Designing a minibinder against a flavin reductase like protein

The target is a flavin reductase like domain-containing protein from Streptomycetaceae.

Target sequence: MTASTASAAQQTRLARSDGPHGPHGSALRAAFAQLPTGVTVVTTTTAAGPAGATASAVCSLSLEPPLVLLGIGARSQTLERILDSGRFLVNVLPVGASATASAFAAPGTSPEARFTSVPSVPHHPYEGLPALDEALAWVACSVHRTYPGGDHVIVIGHVDHCRHGEGQPLVRHAGRYRRLA

Starting binder sequence: SGYGGYTEDDYLLFGGWGDYRENDSISREEARRRFREIKRLLRRYLRRHRDLSRQELEELREDFQYLLDSYRNIEREAAQFNVNYRYLRNIATR

Predicted starting complex, target first:
């Protein structure tokens, strides 16, 4: 249900009134930029090696059973790897990790290259999953269910193990990386 | 600026767009083969797991319906079909 005018770069630069099927894509992005989010990297591994992608559409969902919700693009290569392995790790990023967040969000690289093309992102296994050493929390999940969500997929993960460390979180708001006040 | 009309905000707000496949990579023939594969795997899975609960069976039916719907609309839903296929393949081969 994406607005049809979102495909034209010069026409989408300025937000417009809603179309007959909902708002323009630029208007939607501007509205949601006002909602501050945490920043995560979701990681997994398969025989092809580690994979990871930056994600802000992550939230706790249930305590009993312990569930998390992840929204991720249907075309994501990291999603393909998650579905092949049946597992993923949520790495909650700290303030100061904006370079890592950008590297795992950047287009045009393979899932594996993100672990090596960012200035050597330190990582170690946690429950057999690539855990970023700098993260504030690590939530290890098994894929429980998926649901279609337009051009995205809702992935429900069952939390098998989790840990947290110390630090202040990385925040995304109004198109910028920020810290908590 | 973003690639192909996407911005950095698109990658961060909605997750996962930065590592997506650039082109449709599945033919109708390949999609049909994968759909048939899932049908075979699910029949075998159900024979091996005769004690699935009513809720588990309904969830599996719903998951298969997602596969079928995306298959019927493959020209527009190839990515969703790939997701449904990989999810069900993982379940059915456990």
């Amino acid at each position: 249900m994406t607005a049809s005018t979102a495909s034209a770069a010069q026409q989408t630069r300025l937000a417009r009134s809603d179309g007959p099927h909902g708002p323009h894509g630029s208007a939607l992005r501007a509205a949601f930029a006002q909602l501050p989010t945490g920043v995560t990297v979701v990681t997994t591994t398969t025989a092809a090696g580690p994979a990871g992608a930056t994600a802000s559409a992550v939230c706790s969902l249930s305590l009993e059973p312990p569930l998390v919700l992840l929204g991720i693009g249907a075309r994501s290569q990291t999603l393909e790897r998650i579905l092949d392995s049946g597992r993923f790790l949520v790495n909650v990023l700290p303030v100061g990790a904006s370079a890592t967040a950008s590297a795992f969000a950047a287009p045009g690289t393979s899932p594996e290259a993100r672990f090596t093309s960012v200035p050597s992102v330190p990582h170690h296994p946690y429950e057999g999953l690539p855990a970023l050493d700098e993260a504030l929390a690590w939530v290890a999940c098994s894929v429980h269910r998926t649901y279609p969500g337009g051009d995205h997929v809702i992935v429900i993960g069952h939390v098998d193990h989790c840990r947290h460390g110390e630090g202040q979180p990385l925040v995304r708001h109004a198109g910028r990386y920020r810290r908590l006040a | 600026s973003g690639y192909g009309g996407y911005t950095e905000d698109d990658y961060l707000l909605f997750g996962g767009w930065g590592d997506y496949r650039e082109n449709d990579s599945i033919s109708r023939e390949e999609a049909r083969r994968r759909f048939r594969e899932i049908k075979r795997l699910l029949r075998r899975y159900l024979r091996r797991h005769r004690d699935l609960s009513r809720q588990e069976l309904e969830e599996l039916r719903e998951d298969f319906q997602y596969l079928l719907d995306s298959y019927r609309n493959i020209e527009r839903e190839a990515a969703q079909f790939n997701v449904n296929y990989r999810y069900l393949r993982n379940i059915a081969t456990r």

All structures and binding outcomes here are computed predictions, not experimental measurements.

1. The first mutant is G16Y+Y87W. The binder's loop residue G16 only brushes the target, while Y87 in helix 3 rests on target L83, V143, R145 and T146 and hydrogen-bonds to the H144 backbone. Predicted binding is essentially unchanged, so the starting design remains the baseline. Y16 reaches target H152, while W87 keeps most of the packing but loses the hydrogen bond. Gains and losses may cancel.

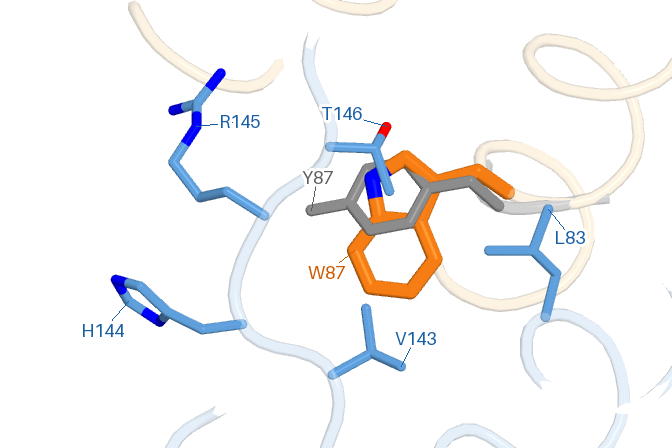
Y87W beside target L83 and V143 to T146, with the old side chain gray, the new one orange and target residues blue. The close-ups each come from a single predicted structure, whose polar contacts are dashed; only those that persist from model to model count as bonds in the text.

2. D19T+N90H changes a loop aspartate that hydrogen-bonds to target S76, Q77 and T78 and pairs with R114, plus a helix 3 asparagine bonded to the target's D84 backbone. The modelled interaction gets weaker. T19 shifts to target G108 and T109, and H90 to G86. Losing the aspartate's polar network is a plausible cause, though N90H may contribute.

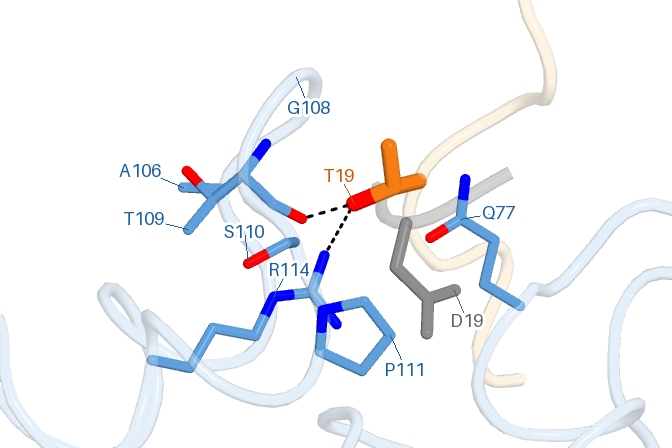
D19T with target Q77, G108, T109 and R114.

3. V83K replaces a helix 3 valine nestled among target A74, L83 and V153. This is predicted to be severely damaging. The binder can no longer be placed reliably, probably because a long, charged lysine suits this small hydrophobic patch poorly.

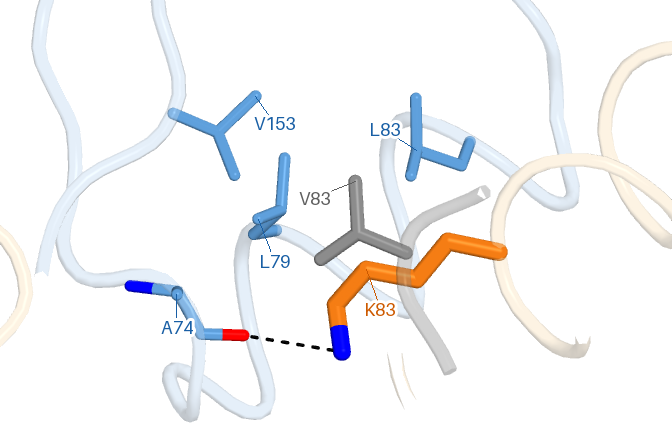
V83K with target A74, L79, L83 and V153.

4. L13R swaps out a helix 1 leucine lying against target F32. The change is predicted to be tolerated, without a clear gain, and is not kept. The arginine hydrogen-bonds to the F32 backbone, perhaps making up for the lost hydrophobic contact.

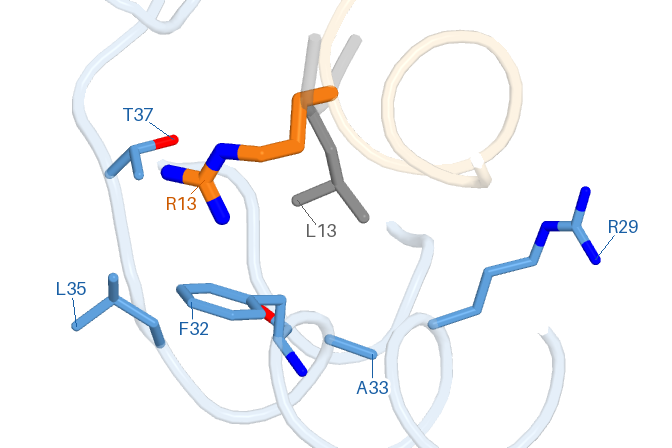
L13R near target R29, F32 and L35.

5. Y20R changes a loop tyrosine that leans on target R75. Predicted binding is improved, and this mutant becomes the baseline. R20 leans on the same residue despite their like charges, so the contacts do not explain the gain.

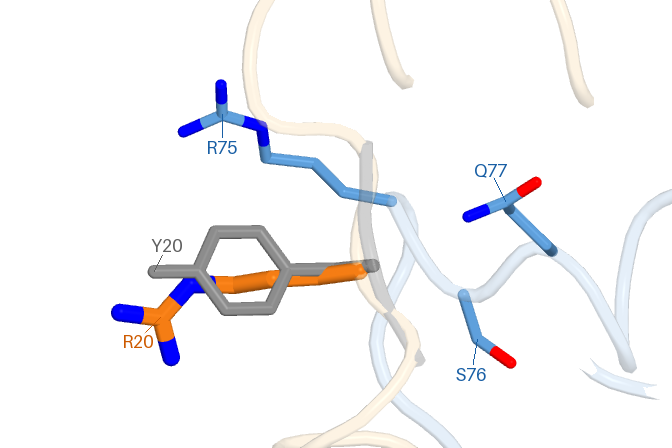
Y20R beside target R75, S76 and Q77.

6. Next comes D10Y+G18L. In the baseline, D10 in helix 1 forms a salt bridge with target R172 and touches G175, while the binder's loop residue G18 skims target A105 to G108 and R114. The pair is expected to hurt badly. No dependable binding arrangement emerges. The lost charge could matter, or the loop may need glycine's small size and flexibility.

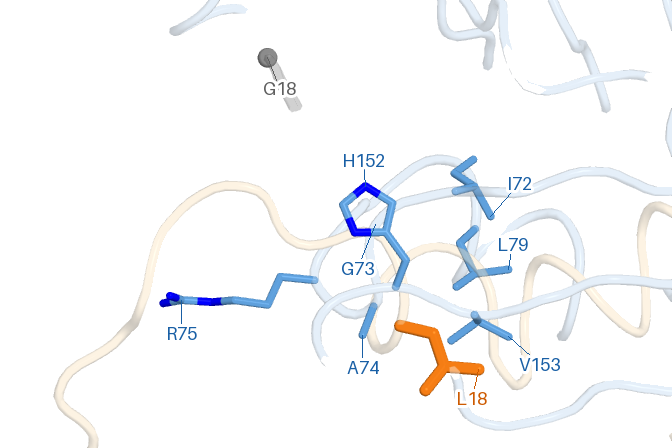
G18L, laid onto the earlier design's pose, near target I72 to R75, H152 and V153.

7. L12Y+D63W alters a helix 1 leucine that now only grazes target S56 and a helix 3 aspartate paired with target R145. Predicted binding is reduced. Y12 finds no lasting partner, and W63 lies against R145 without a salt bridge, while the binder's E62 loses its own bridge. Poorer charge pairing may be responsible, but the two changes cannot be separated.

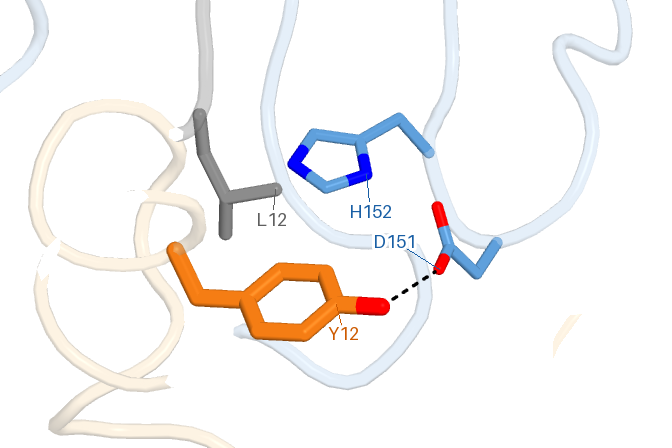
L12Y near target D151 and H152, with the old binder laid onto the new pose.

8. Y6T shrinks a loop residue that touches target A174 and G175. The modelled interaction is about as strong as before, and the baseline stays. T6 makes no consistent target contact, suggesting that the ring contributes little.

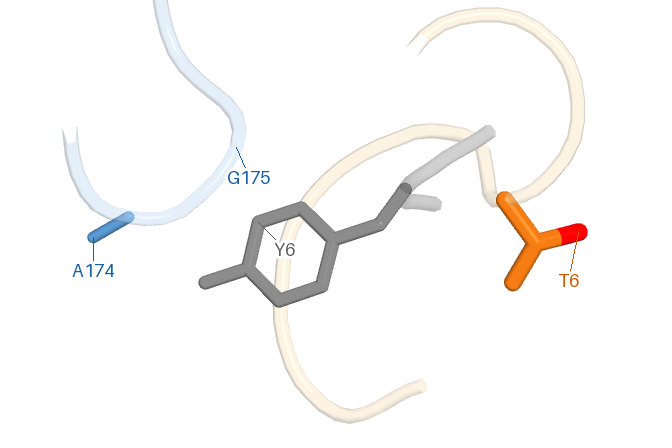
Y6T with target A174 and G175.

9. Y3F+V83M removes a loop hydroxyl, where Y3 hydrogen-bonds to target S26, and lengthens the side chain facing target A74, L83 and V153. The modelled interaction gets much weaker. F3 loses its hold, while M83 keeps the valine's partners and adds target L79 and E80. Given V83K, a poor fit in this patch seems plausible despite the extra contacts, although Y3F may share the blame.

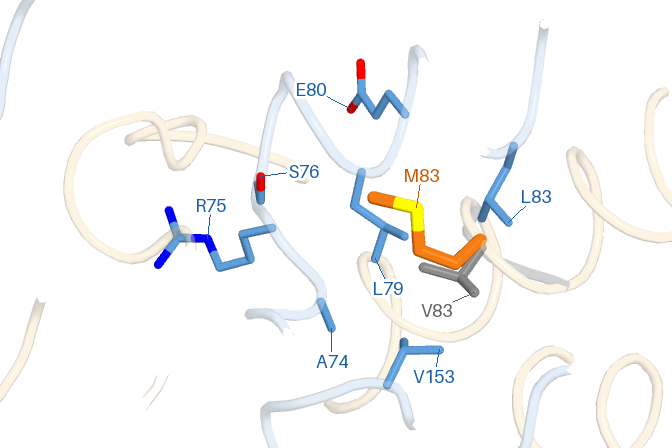
V83M among target A74, L79, E80, L83 and V153.

10. E59Q+E62L neutralizes two helix 3 glutamates that meet target R145, E59 through packing and a backbone hydrogen bond, E62 through a salt bridge. Predicted binding is about the same, and neither change is kept. Q59 still touches R145, while L62 disengages. The binder's D63 may supply enough negative charge alone.

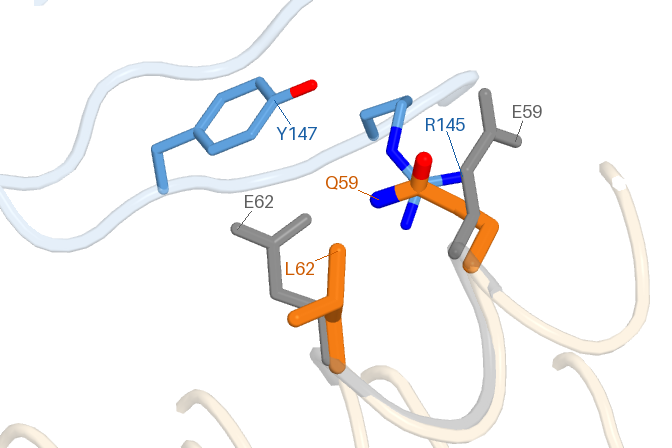
E59Q+E62L beside target R145 and Y147.

11. Y87N removes the helix 3 ring that covers target L83, V143, R145 and T146. This is predicted to be tolerated, leaving the baseline in place. N87 hardly reaches the target, but new contacts elsewhere, including binder Y11 with target A105, may compensate.

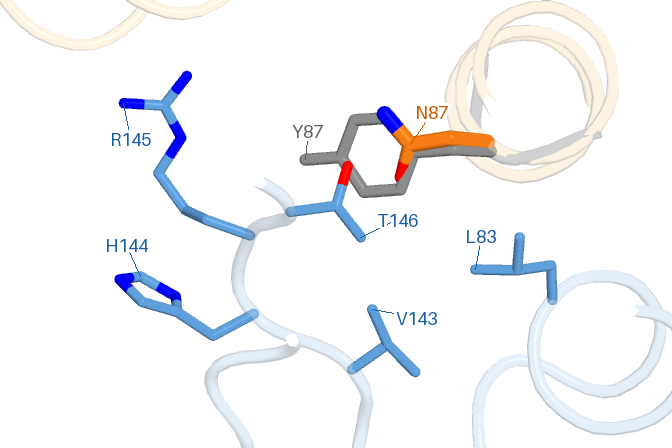
Y87N facing target L83 and V143 to T146.

12. D10Y+Y87F replaces the aspartate paired with target R172 and removes the hydroxyl that bonds to the target's H144 backbone. The combination is expected neither to help nor to hurt much, and is set aside. Y10 settles against target R29 and H152, and F87 preserves the ring's packing. Tolerance of D10Y here makes G18L the likelier culprit in mutant 6.

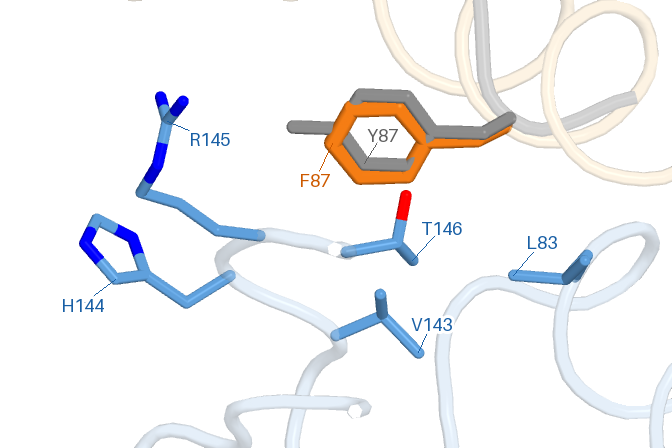
Y87F alongside target L83 and V143 to T146.

13. F14N+G18Y changes two loop residues: F14, which rests on target H152, and G18, which passes lightly over target A105 to G108. Predicted binding is sharply reduced. N14 only grazes target S56, while Y18 meets target A105 and P107. A second setback on replacing G18 suggests the loop favors glycine, but losing the aromatic F14 could matter too.

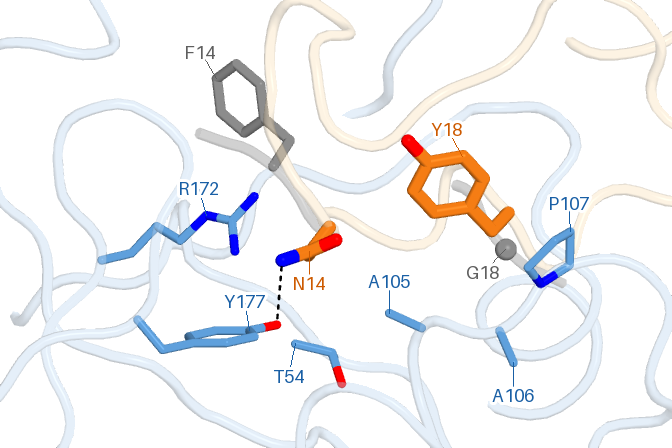
F14N+G18Y near target T54, A105, P107 and R172, with the old binder laid onto the new pose.

14. L12F enlarges the helix 1 leucine that sits at the edge of target S56. Predicted binding is effectively unchanged, so leucine stays. F12 contacts target T54, A101, A105, R172 and Y177, and its backbone bonds to S56. These added contacts bring no clear advantage, for reasons that are not apparent.

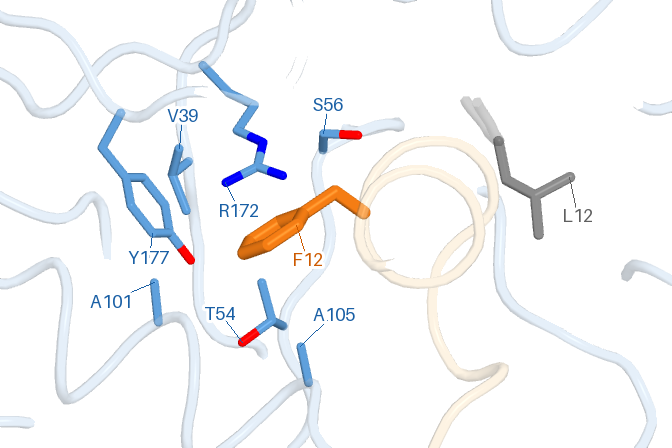
L12F among target T54, S56, A105, R172 and Y177, with the old binder laid onto the new pose.

15. D9E+E59D lengthens a helix 1 acid that currently has no stable partner and shortens the helix 3 acid lying against target R145. The swap is predicted to be roughly neutral and is not carried forward. E9 forms a salt bridge with target R172, and D59 with R145. Both arginines already have acidic partners, which may limit the benefit.

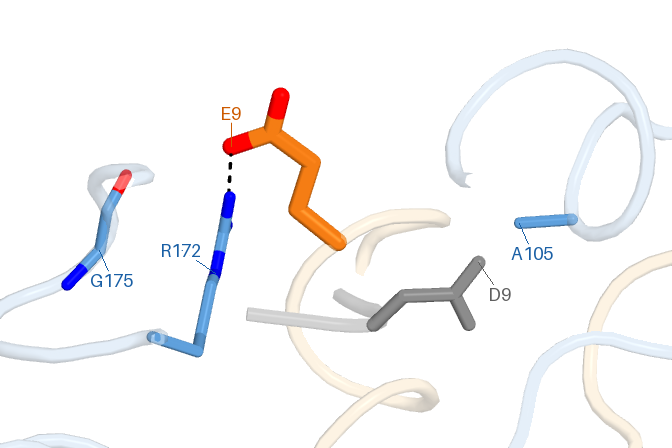
D9E near target A105, R172 and G175.

16. L12I+L13R changes neighboring helix 1 leucines. In the baseline, L12 brushes target S56 and L13 makes a backbone hydrogen bond to it. The pair is predicted to be advantageous and joins Y20R in the baseline. I12 bonds to S56 and touches target R172, while R13 hydrogen-bonds to the target backbone at F32, L35 and R172. L13R alone is neutral in the starting design, so the branched isoleucine may help directly or position the arginine.

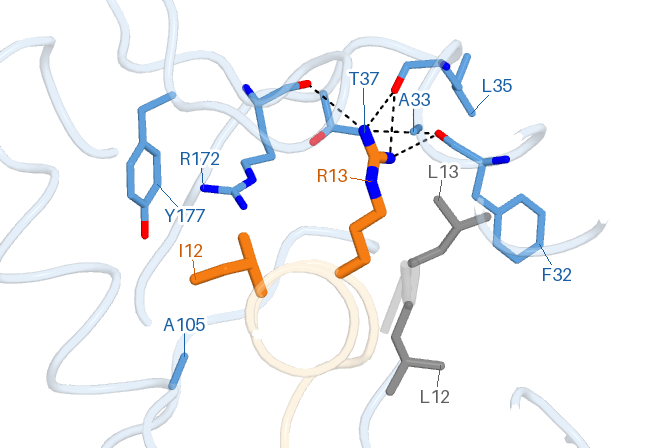
L12I+L13R with target F32, L35, R172 and Y177.

17. E59Y+Y66R changes two helix 3 residues, E59 against target R145 and Y66 against target Y147 and P148. The modelled interaction gets stronger, and both changes are kept. Y59 lies on R145, and R66 retains the Y147 contact despite approaching that positive charge. Binder I12 also gains contact with target T54. An aromatic ring against arginine can be favorable, but neither change can be credited alone.

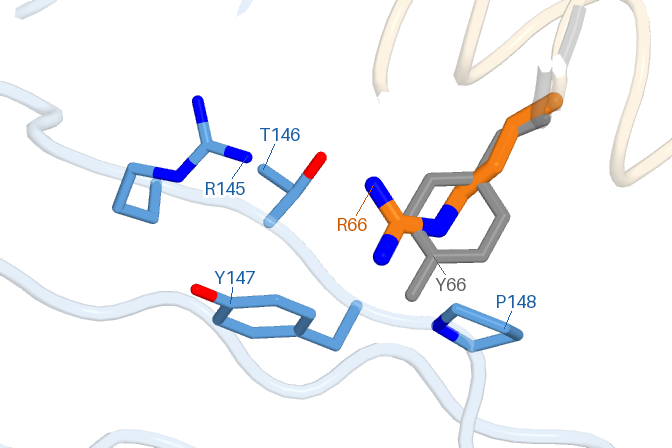
Y66R beside target R145, Y147 and P148.

The best design overall carries L12I+L13R+Y20R+E59Y+Y66R. Its predicted binding is greatly improved over the start, and its interface is modelled with confidence.

Final binder sequence: SGYGGYTEDDYIRFGGWGDRRENDSISREEARRRFREIKRLLRRYLRRHRDLSRQELEYLREDFQRLLDSYRNIEREAAQFNVNYRYLRNIATR

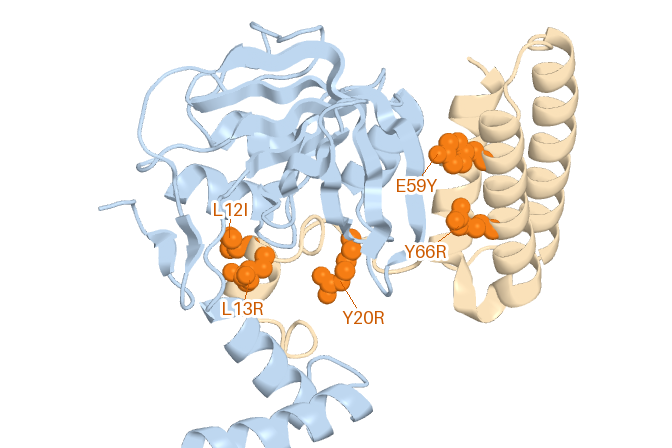
The final complex, with the target pale blue, the binder pale orange and side chains that differ from the start as orange spheres.

The predictions favor a binder that engages this target through helix 1, the following loop and helix 3. In helix 1, they favor isoleucine at 12, against target T54 and R172, together with arginine at 13, donating hydrogen bonds to the target backbone at F32 and L35. In the loop, they favor arginine at 20. Paired changes also suggest keeping an aromatic ring at 14 against target H152, glycine at 18, and aspartate at 19 for its bonds to target S76 to T78.

In helix 3, the predictions favor a compact hydrophobic valine at 83, tyrosine at 59 combined with arginine at 66, and probably an acid at 63 facing target R145. Binder positions 6, 62 and 87 appear more forgiving. The clearest thing to avoid is lysine at binder position 83. Methionine there, bulky residues at 18, and the loss of D19 or D63 also look risky, though each appears only alongside another change.